# A nanobody against the phosphohistidine phosphatase SixA

The binder covers a patch of SixA from Planctomycetota formed by two helices, nearby loops and a strand. The binder is a nanobody (VHH) of 118 residues. All structures and binding changes here are computed predictions, not observations.

Target: MRLYLVRHGDARPKSEDPQRHLSATGRTQAHRMADFLRPLGLRVGAIWHSTRVRAMETAACLSGAVTADDGLIERDDLAPKDPVDTMVRAVRKSDRDLMIVGHLPYLGNLASKLLTGDEEAVGLRFAPAAAICLRFDAQDGWRINWMVTPALAGGTAR

Starting design: QVQLVESGGGLVQPGGSLRLSCVDSRSISGAIALNWYRQAPGKERELVAALMPGSDPYYADSVKGRFTISRDNAKNTVYLQMRDLKPEDTAVYYCNLVLRGAPGGDPWGQGTQVTVSS

Co-folded model of the target and the binder:
């Protein structure tokens, strides 16, 4: 099983936009990730995203690059500081690949819990719109398959 | 089944203008995003323009300043106004609506051909 964890793109500060829509930079980041992912032919059961507009907008940018059988699905258990254990159970119950668009520290805690059993064991940092693919198999359990940032996808970082 | 109908393509000389239209049976006022893509022969499909509620339009660098995305909710129609067309704009153009819980992946219509040739 493959799990794709994506942090939302850069968002406007609350002083400019109380709902914190994606900034121009955030839209560029998300579209660069979409362009990178498109030739990979990813297929997931769904793209789950948090209730925050910046996560929904990031998911919408990715939906043109990733085939999601059930489309975009909003979830209310993906807020930045929500407990991850409900999502660990939902992921283990899934018989399809999944993409989750969300926030830090939540995505880092979720990834650490899957990889080690301890949500605090690994300090995973996601750049805005960065994606991590986790893979589960019976031999190795959960492991990091790959990580990509928009800067790396655009050829501006190493 | 989603039915996207693009229209307004054609043959045009360099420097010319076209306005593409897209009609979908679903209401565009509820869409998370309204998109125009294009695909030239032998190339990957690429995003040209996008419109999300509450945000400024997004444009690919290759079309900024020349193309304008817009919508008319009363007509349930998405537009792409193209100006100063160049031979490299030759492609099939597709519209796309992103809706919550739209099963079946990325539905694509047949598109509308734009050919820029002297």

Numbering is sequential along each chain, with no antibody scheme applied. At the start, binder I32, M52 and V98 gather around target A60, while binder L47 and Y58 rest against target H31. In CDR3, binder G101 and G104 make backbone-to-backbone hydrogen bonds with target L72 and D69. Each candidate swaps binder residues in the running best and is compared with it.

## Candidate 1: G30S/A33M

In CDR1, G30 has no lasting target contact and A33 only grazes target A60. Does G30S/A33M do anything to predicted binding?

Result: Yes, it strengthens it, and this becomes the running best. M33 lies against target H31, A60 and C61, and binder S55 now meets target R27. S30 makes no lasting contact. The long, flexible methionine probably fills space between the helices that alanine leaves empty.

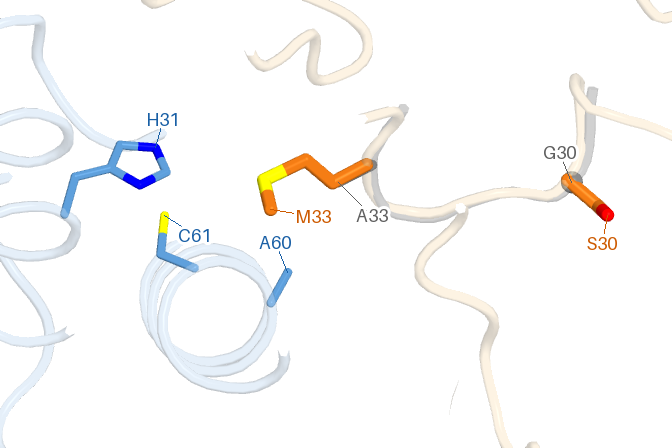
G30S/A33M near target H31, A60 and C61, with old side chains gray, new ones orange and target residues blue. Dashes in these pictures mark polar contacts in a single prediction; the text goes by what most predictions agree on, which may be fewer bonds.

## Candidate 2: M33A

This swap removes the methionine touching target H31, A60 and C61, but keeps S30. Is M33A expected to improve, impair or maintain binding?

Result: It likely impairs it, so M33 stays. Alanine only grazes target A60, binder I32 loses its contact with that residue, and binder S55 loses target R27. This isolates the methionine's contribution and suggests that it also seats its neighbours.

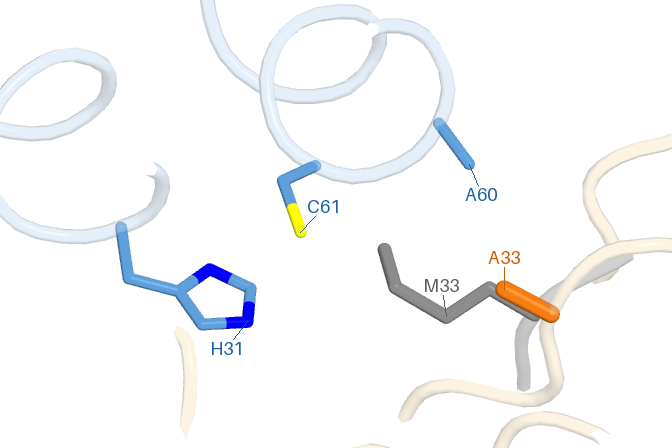
M33A beside target H31, A60 and C61.

## Candidate 3: D56N/Y58F

In CDR2, D56 brushes target R27 and Y58 rests on target H31. Is D56N/Y58F predicted to be a stronger binder?

Result: No, far weaker, and it is set aside. The variant cannot be placed reliably on the target. Losing a negative charge near arginine, or the tyrosine hydroxyl, could be responsible.

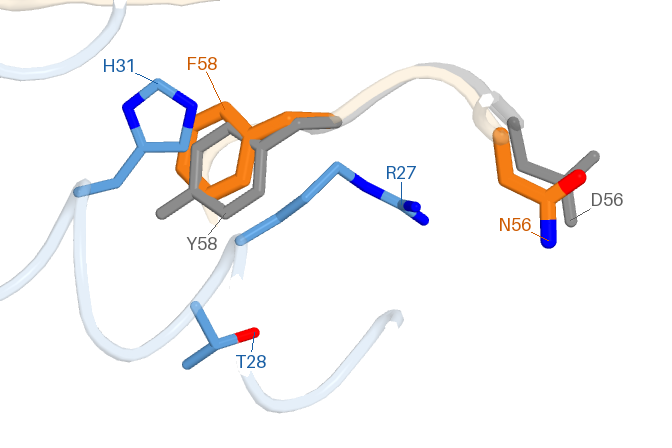
D56N/Y58F laid onto the earlier design's pose, with target R27, T28 and H31.

## Candidate 4: D56S/Y58F

Serine now replaces the aspartate near target R27, and the ring on target H31 again loses its hydroxyl. Which is predicted to bind more tightly, D56S/Y58F or the running best?

Result: The running best, by a wide margin. The binder shifts: F58 meets target C61, S56 has no lasting contact, and binder G104 loses its backbone bond to target D69. The same two chemical losses remain suspects.

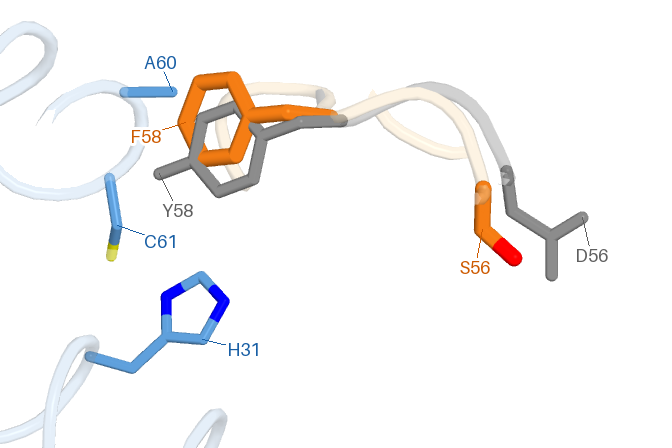
D56S/Y58F with the old binder laid onto the new pose, near target H31, A60 and C61.

## Candidate 5: S55K/D56Y

S55 lies against target R27, which D56 touches lightly. Is S55K/D56Y a predicted upgrade for binding?

Result: No, it is a large downgrade and is dropped. No dependable pose emerges. Adding a positive charge and removing a negative one plausibly suits an arginine-bearing surface poorly, and both new side chains are bulkier.

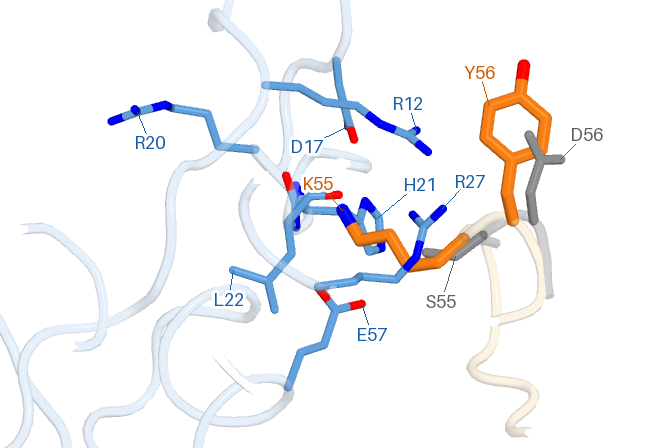
S55K/D56Y laid onto the earlier design's pose, with target residues including R12, R27 and E57.

## Candidate 6: M52K/G101V

M52 in CDR2 contacts target E57, and G101 bonds to the backbone of target L72. Is M52K/G101V a gain or a loss for modelled binding?

Result: Seemingly a large loss, so neither swap is kept. The binder's position becomes uncertain. Lysine might pair with glutamate, but its charge is costly to bury, and branched valine may disturb the backbone pairing.

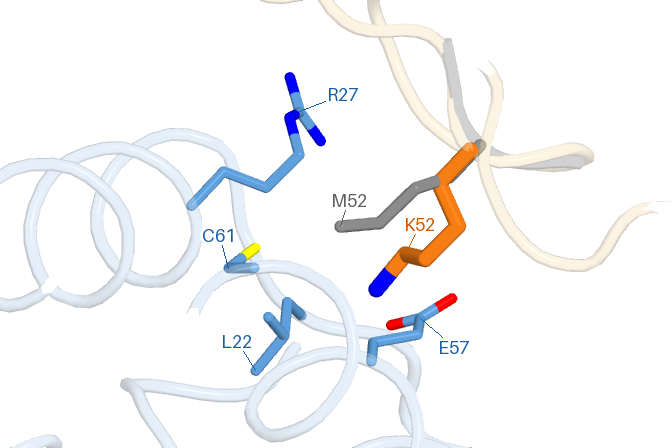
M52K laid onto the earlier design's pose, with target L22, R27, E57 and C61.

## Candidate 7: S55N/Y58F/R100P

S55 contacts target R27, Y58 contacts target H31, and R100 in CDR3 skims target M56 and L72. Does S55N/Y58F/R100P change predicted binding at all?

Result: Yes, it weakens it greatly, and the running best stands. Yet N55 hydrogen-bonds to target R12, R27 and E57, and F58 still meets target H31. P100 has no lasting contact. The contacts do not explain the loss, though proline may constrain CDR3, and Y58F recurs in a much weaker prediction.

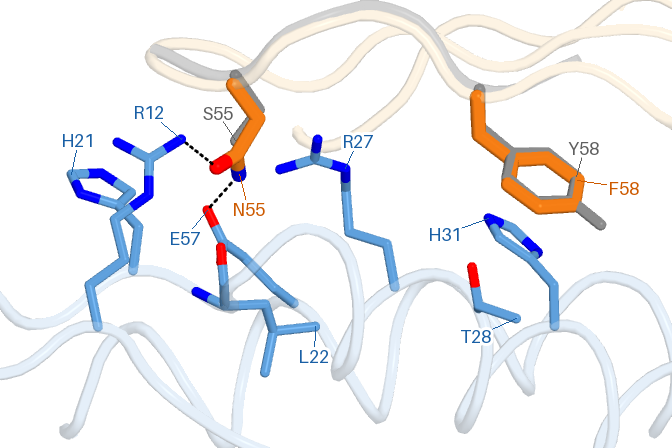
S55N/Y58F with target residues including R12, R27, H31 and E57.

## Candidate 8: P53W/V98W/G101F

P53 skims target H21 and E57, V98 sits on target A60, and G101 pairs with target L72. Should P53W/V98W/G101F improve, impair or maintain modelled binding?

Result: It likely impairs it severely, and is discarded. The binder adopts a different pose, with W98 against target R27, E57 and C61. W53 merely brushes target L72, and F101 target R38. The original fit probably has no room for all these rings.

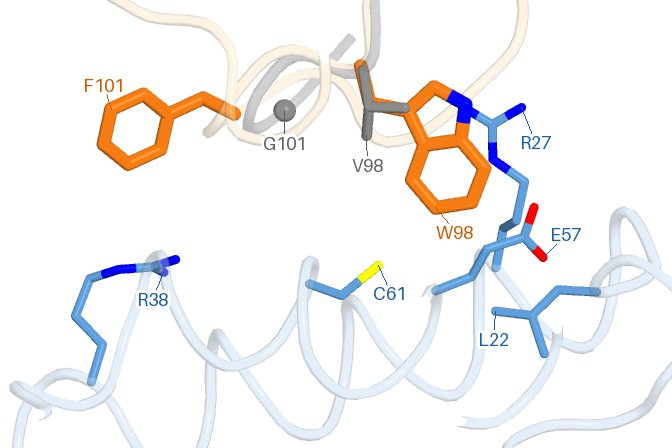
V98W/G101F with the old binder laid onto the new pose, near target R27, R38, E57 and C61.

## Candidate 9: S55P/D56E

S55 rests on target R27, while D56 only just reaches it. Is S55P/D56E expected to bind more strongly?

Result: No, about as well, and the running best is unchanged. The longer E56 forms a salt bridge with target R27, while P55 has no lasting contact. Binder M52 gains target R27, and binder P53 settles on target M56 and E57. However, binder I32 loses target A60 and binder M33 loses target H31. The gains and losses may cancel.

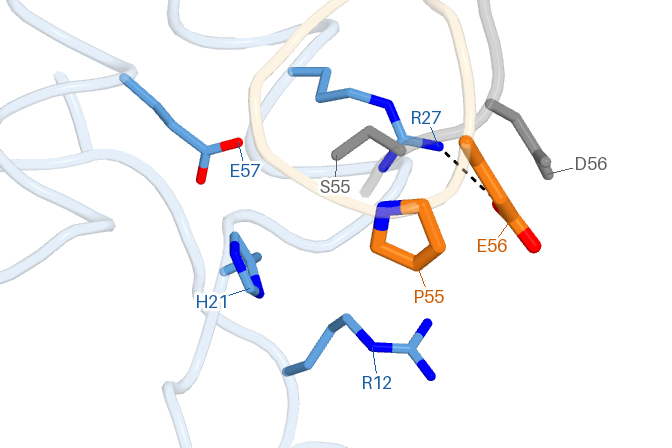
S55P/D56E beside target R12, H21, R27 and E57.

## Candidate 10: G54Y

G54 in CDR2 lightly touches target R12. Which has the tighter predicted binding, G54Y or the running best?

Result: The G54Y variant, which becomes the running best. Y54 lies against target H21 and makes a hydrogen bond involving backbone with target R12. The ring probably covers loop surface that glycine cannot reach.

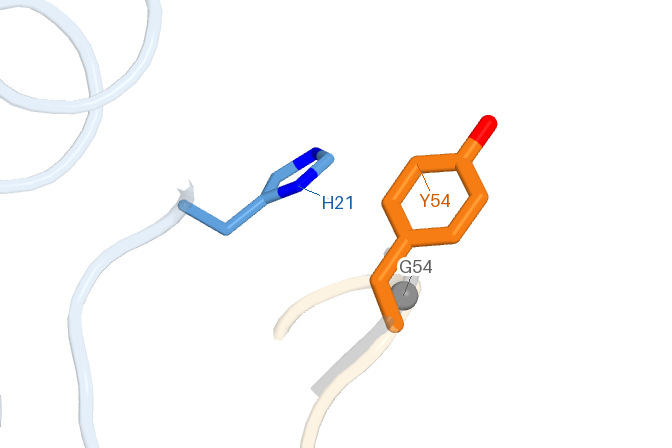
G54Y beside target H21.

## Candidate 11: M33Y/S55Y/Y58S

M33 touches target H31, A60 and C61, S55 now hydrogen-bonds to target R12 and R27, and Y58 rests on target H31. Is M33Y/S55Y/Y58S an upgrade in predicted binding?

Result: No, a steep downgrade, and it is not kept. No reliable placement is found. The new rings may crowd the interface while S58 leaves a gap.

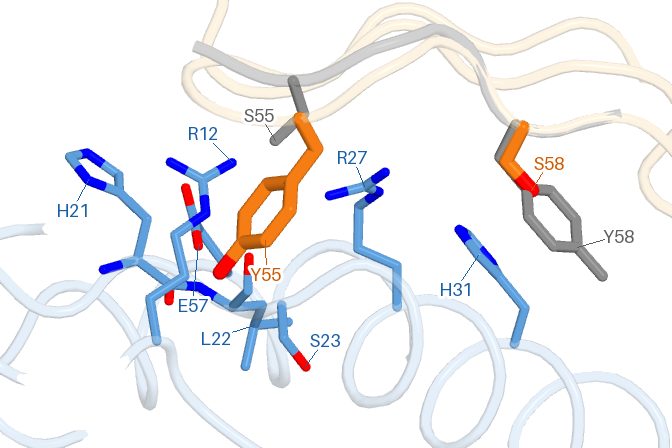
S55Y/Y58S laid onto the earlier design's pose, with target residues including R12, R27, H31 and E57.

## Candidate 12: M33S/P53K/A102P

M33 reaches target H31, A60 and C61, P53 has no lasting contact, and A102 in CDR3 brushes target D70 and G71. Is M33S/P53K/A102P a predicted gain or loss for binding?

Result: Seemingly a heavy loss, so the running best stands. The pose is uncertain. Shortening M33 probably hurts, as it did with alanine, but moving prolines could also reshape both loops.

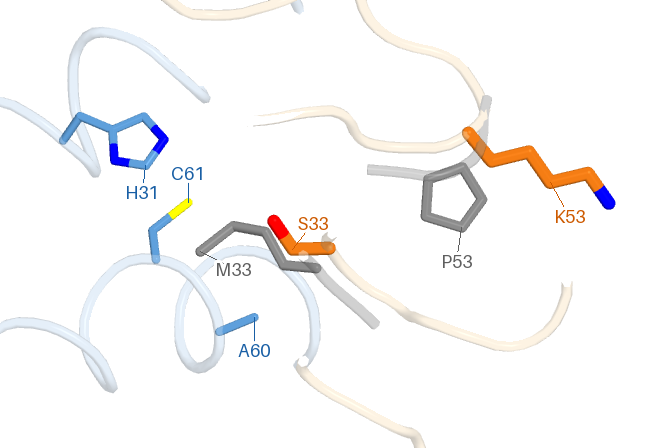
M33S/P53K with target H31, A60 and C61.

## Candidate 13: A102S

A102 makes only glancing contact with target D70 and G71. Does A102S do anything to computed binding?

Result: Not really; it is neutral and is not adopted here. S102 skims the same residues and target L72. The hydroxyl apparently finds no useful partner.

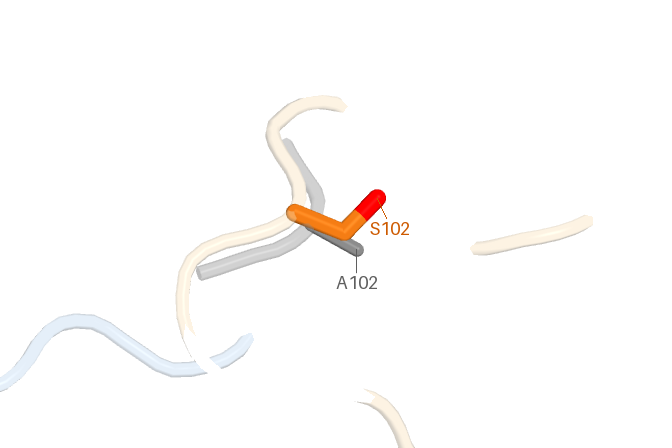
A102S, with no target residue close enough to be drawn.

## Candidate 14: I32M/M52H/A102R

I32 sits on target M56 and A60, M52 on target R27 and E57, and A102 near target D70 and G71. Is I32M/M52H/A102R predicted to improve, impair or maintain binding?

Result: It likely impairs it badly, and is dropped. The binder has no dependable pose. Reshaping the nonpolar side chains against the helices may spoil their fit, though the large arginine could also contribute.

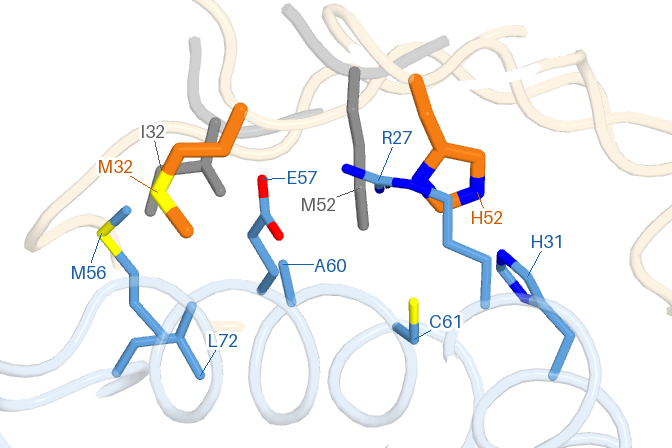
I32M/M52H with target residues including R27, M56, E57 and A60.

## Candidate 15: D56E/L99Y/A102S

D56 grazes target R27, L99 in CDR3 has no lasting contact, and A102 brushes target D70 and G71. Is D56E/L99Y/A102S a stronger binder in the prediction?

Result: Yes, stronger, and it becomes the running best. E56 only grazes target R27, without the earlier salt bridge. Y99 skims target L72, and S102 keeps alanine's light contacts. These contacts do not explain the gain. A102S was neutral alone, but no single swap can be credited.

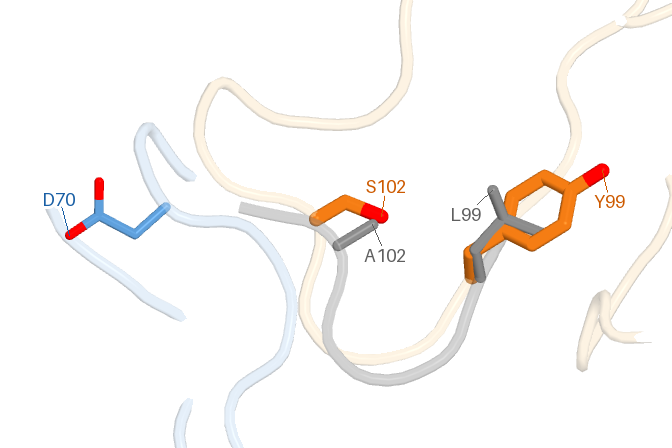
L99Y/A102S near target D70.

## The final design

The best design overall is candidate 15, carrying G30S/A33M/G54Y/D56E/L99Y/A102S. It is predicted to bind far better than the start, with a confidently modelled interface.

Final design: QVQLVESGGGLVQPGGSLRLSCVDSRSISSAIMLNWYRQAPGKERELVAALMPYSEPYYADSVKGRFTISRDNAKNTVYLQMRDLKPEDTAVYYCNLVYRGSPGGDPWGQGTQVTVSS

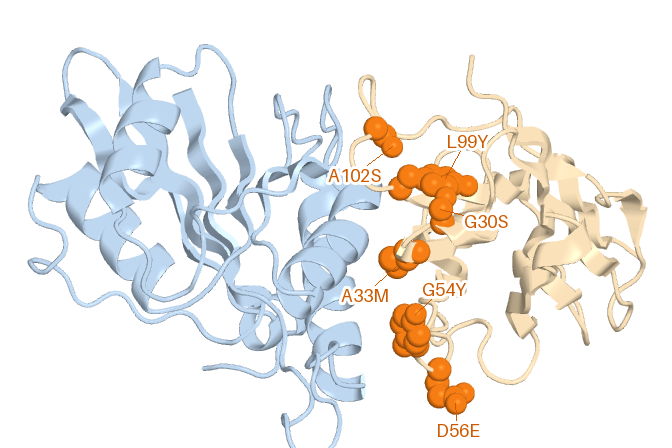
The final complex, with the target pale blue, the binder pale orange and side chains that differ from the start as orange spheres.

## What this target wants

The predictions favor nonpolar side chains against the target's helices: binder M33 across H31, A60 and C61, binder I32 and V98 at A60, and binder M52 at E57. Binder L47 and Y58 cover target H31, and binder R100 rests on target M56. In CDR2, they favor tyrosine at 54 against target H21, small polar S55 bonding to target R12 and R27, and an acidic residue at 56. In CDR3, binder G101 and G104 supply backbone bonds to target L72 and D69, while position 102 accepts alanine or serine.

Single swaps support M33 and Y54 most directly, and argue against shrinking position 33. Other cautions come from combined swaps and are less certain: avoid replacing binder M52, Y58 or G101, removing the acid at 56, or adding bulky rings at 33, 55 or 98. Extra hydrogen bonds or a salt bridge do not by themselves ensure better predicted binding.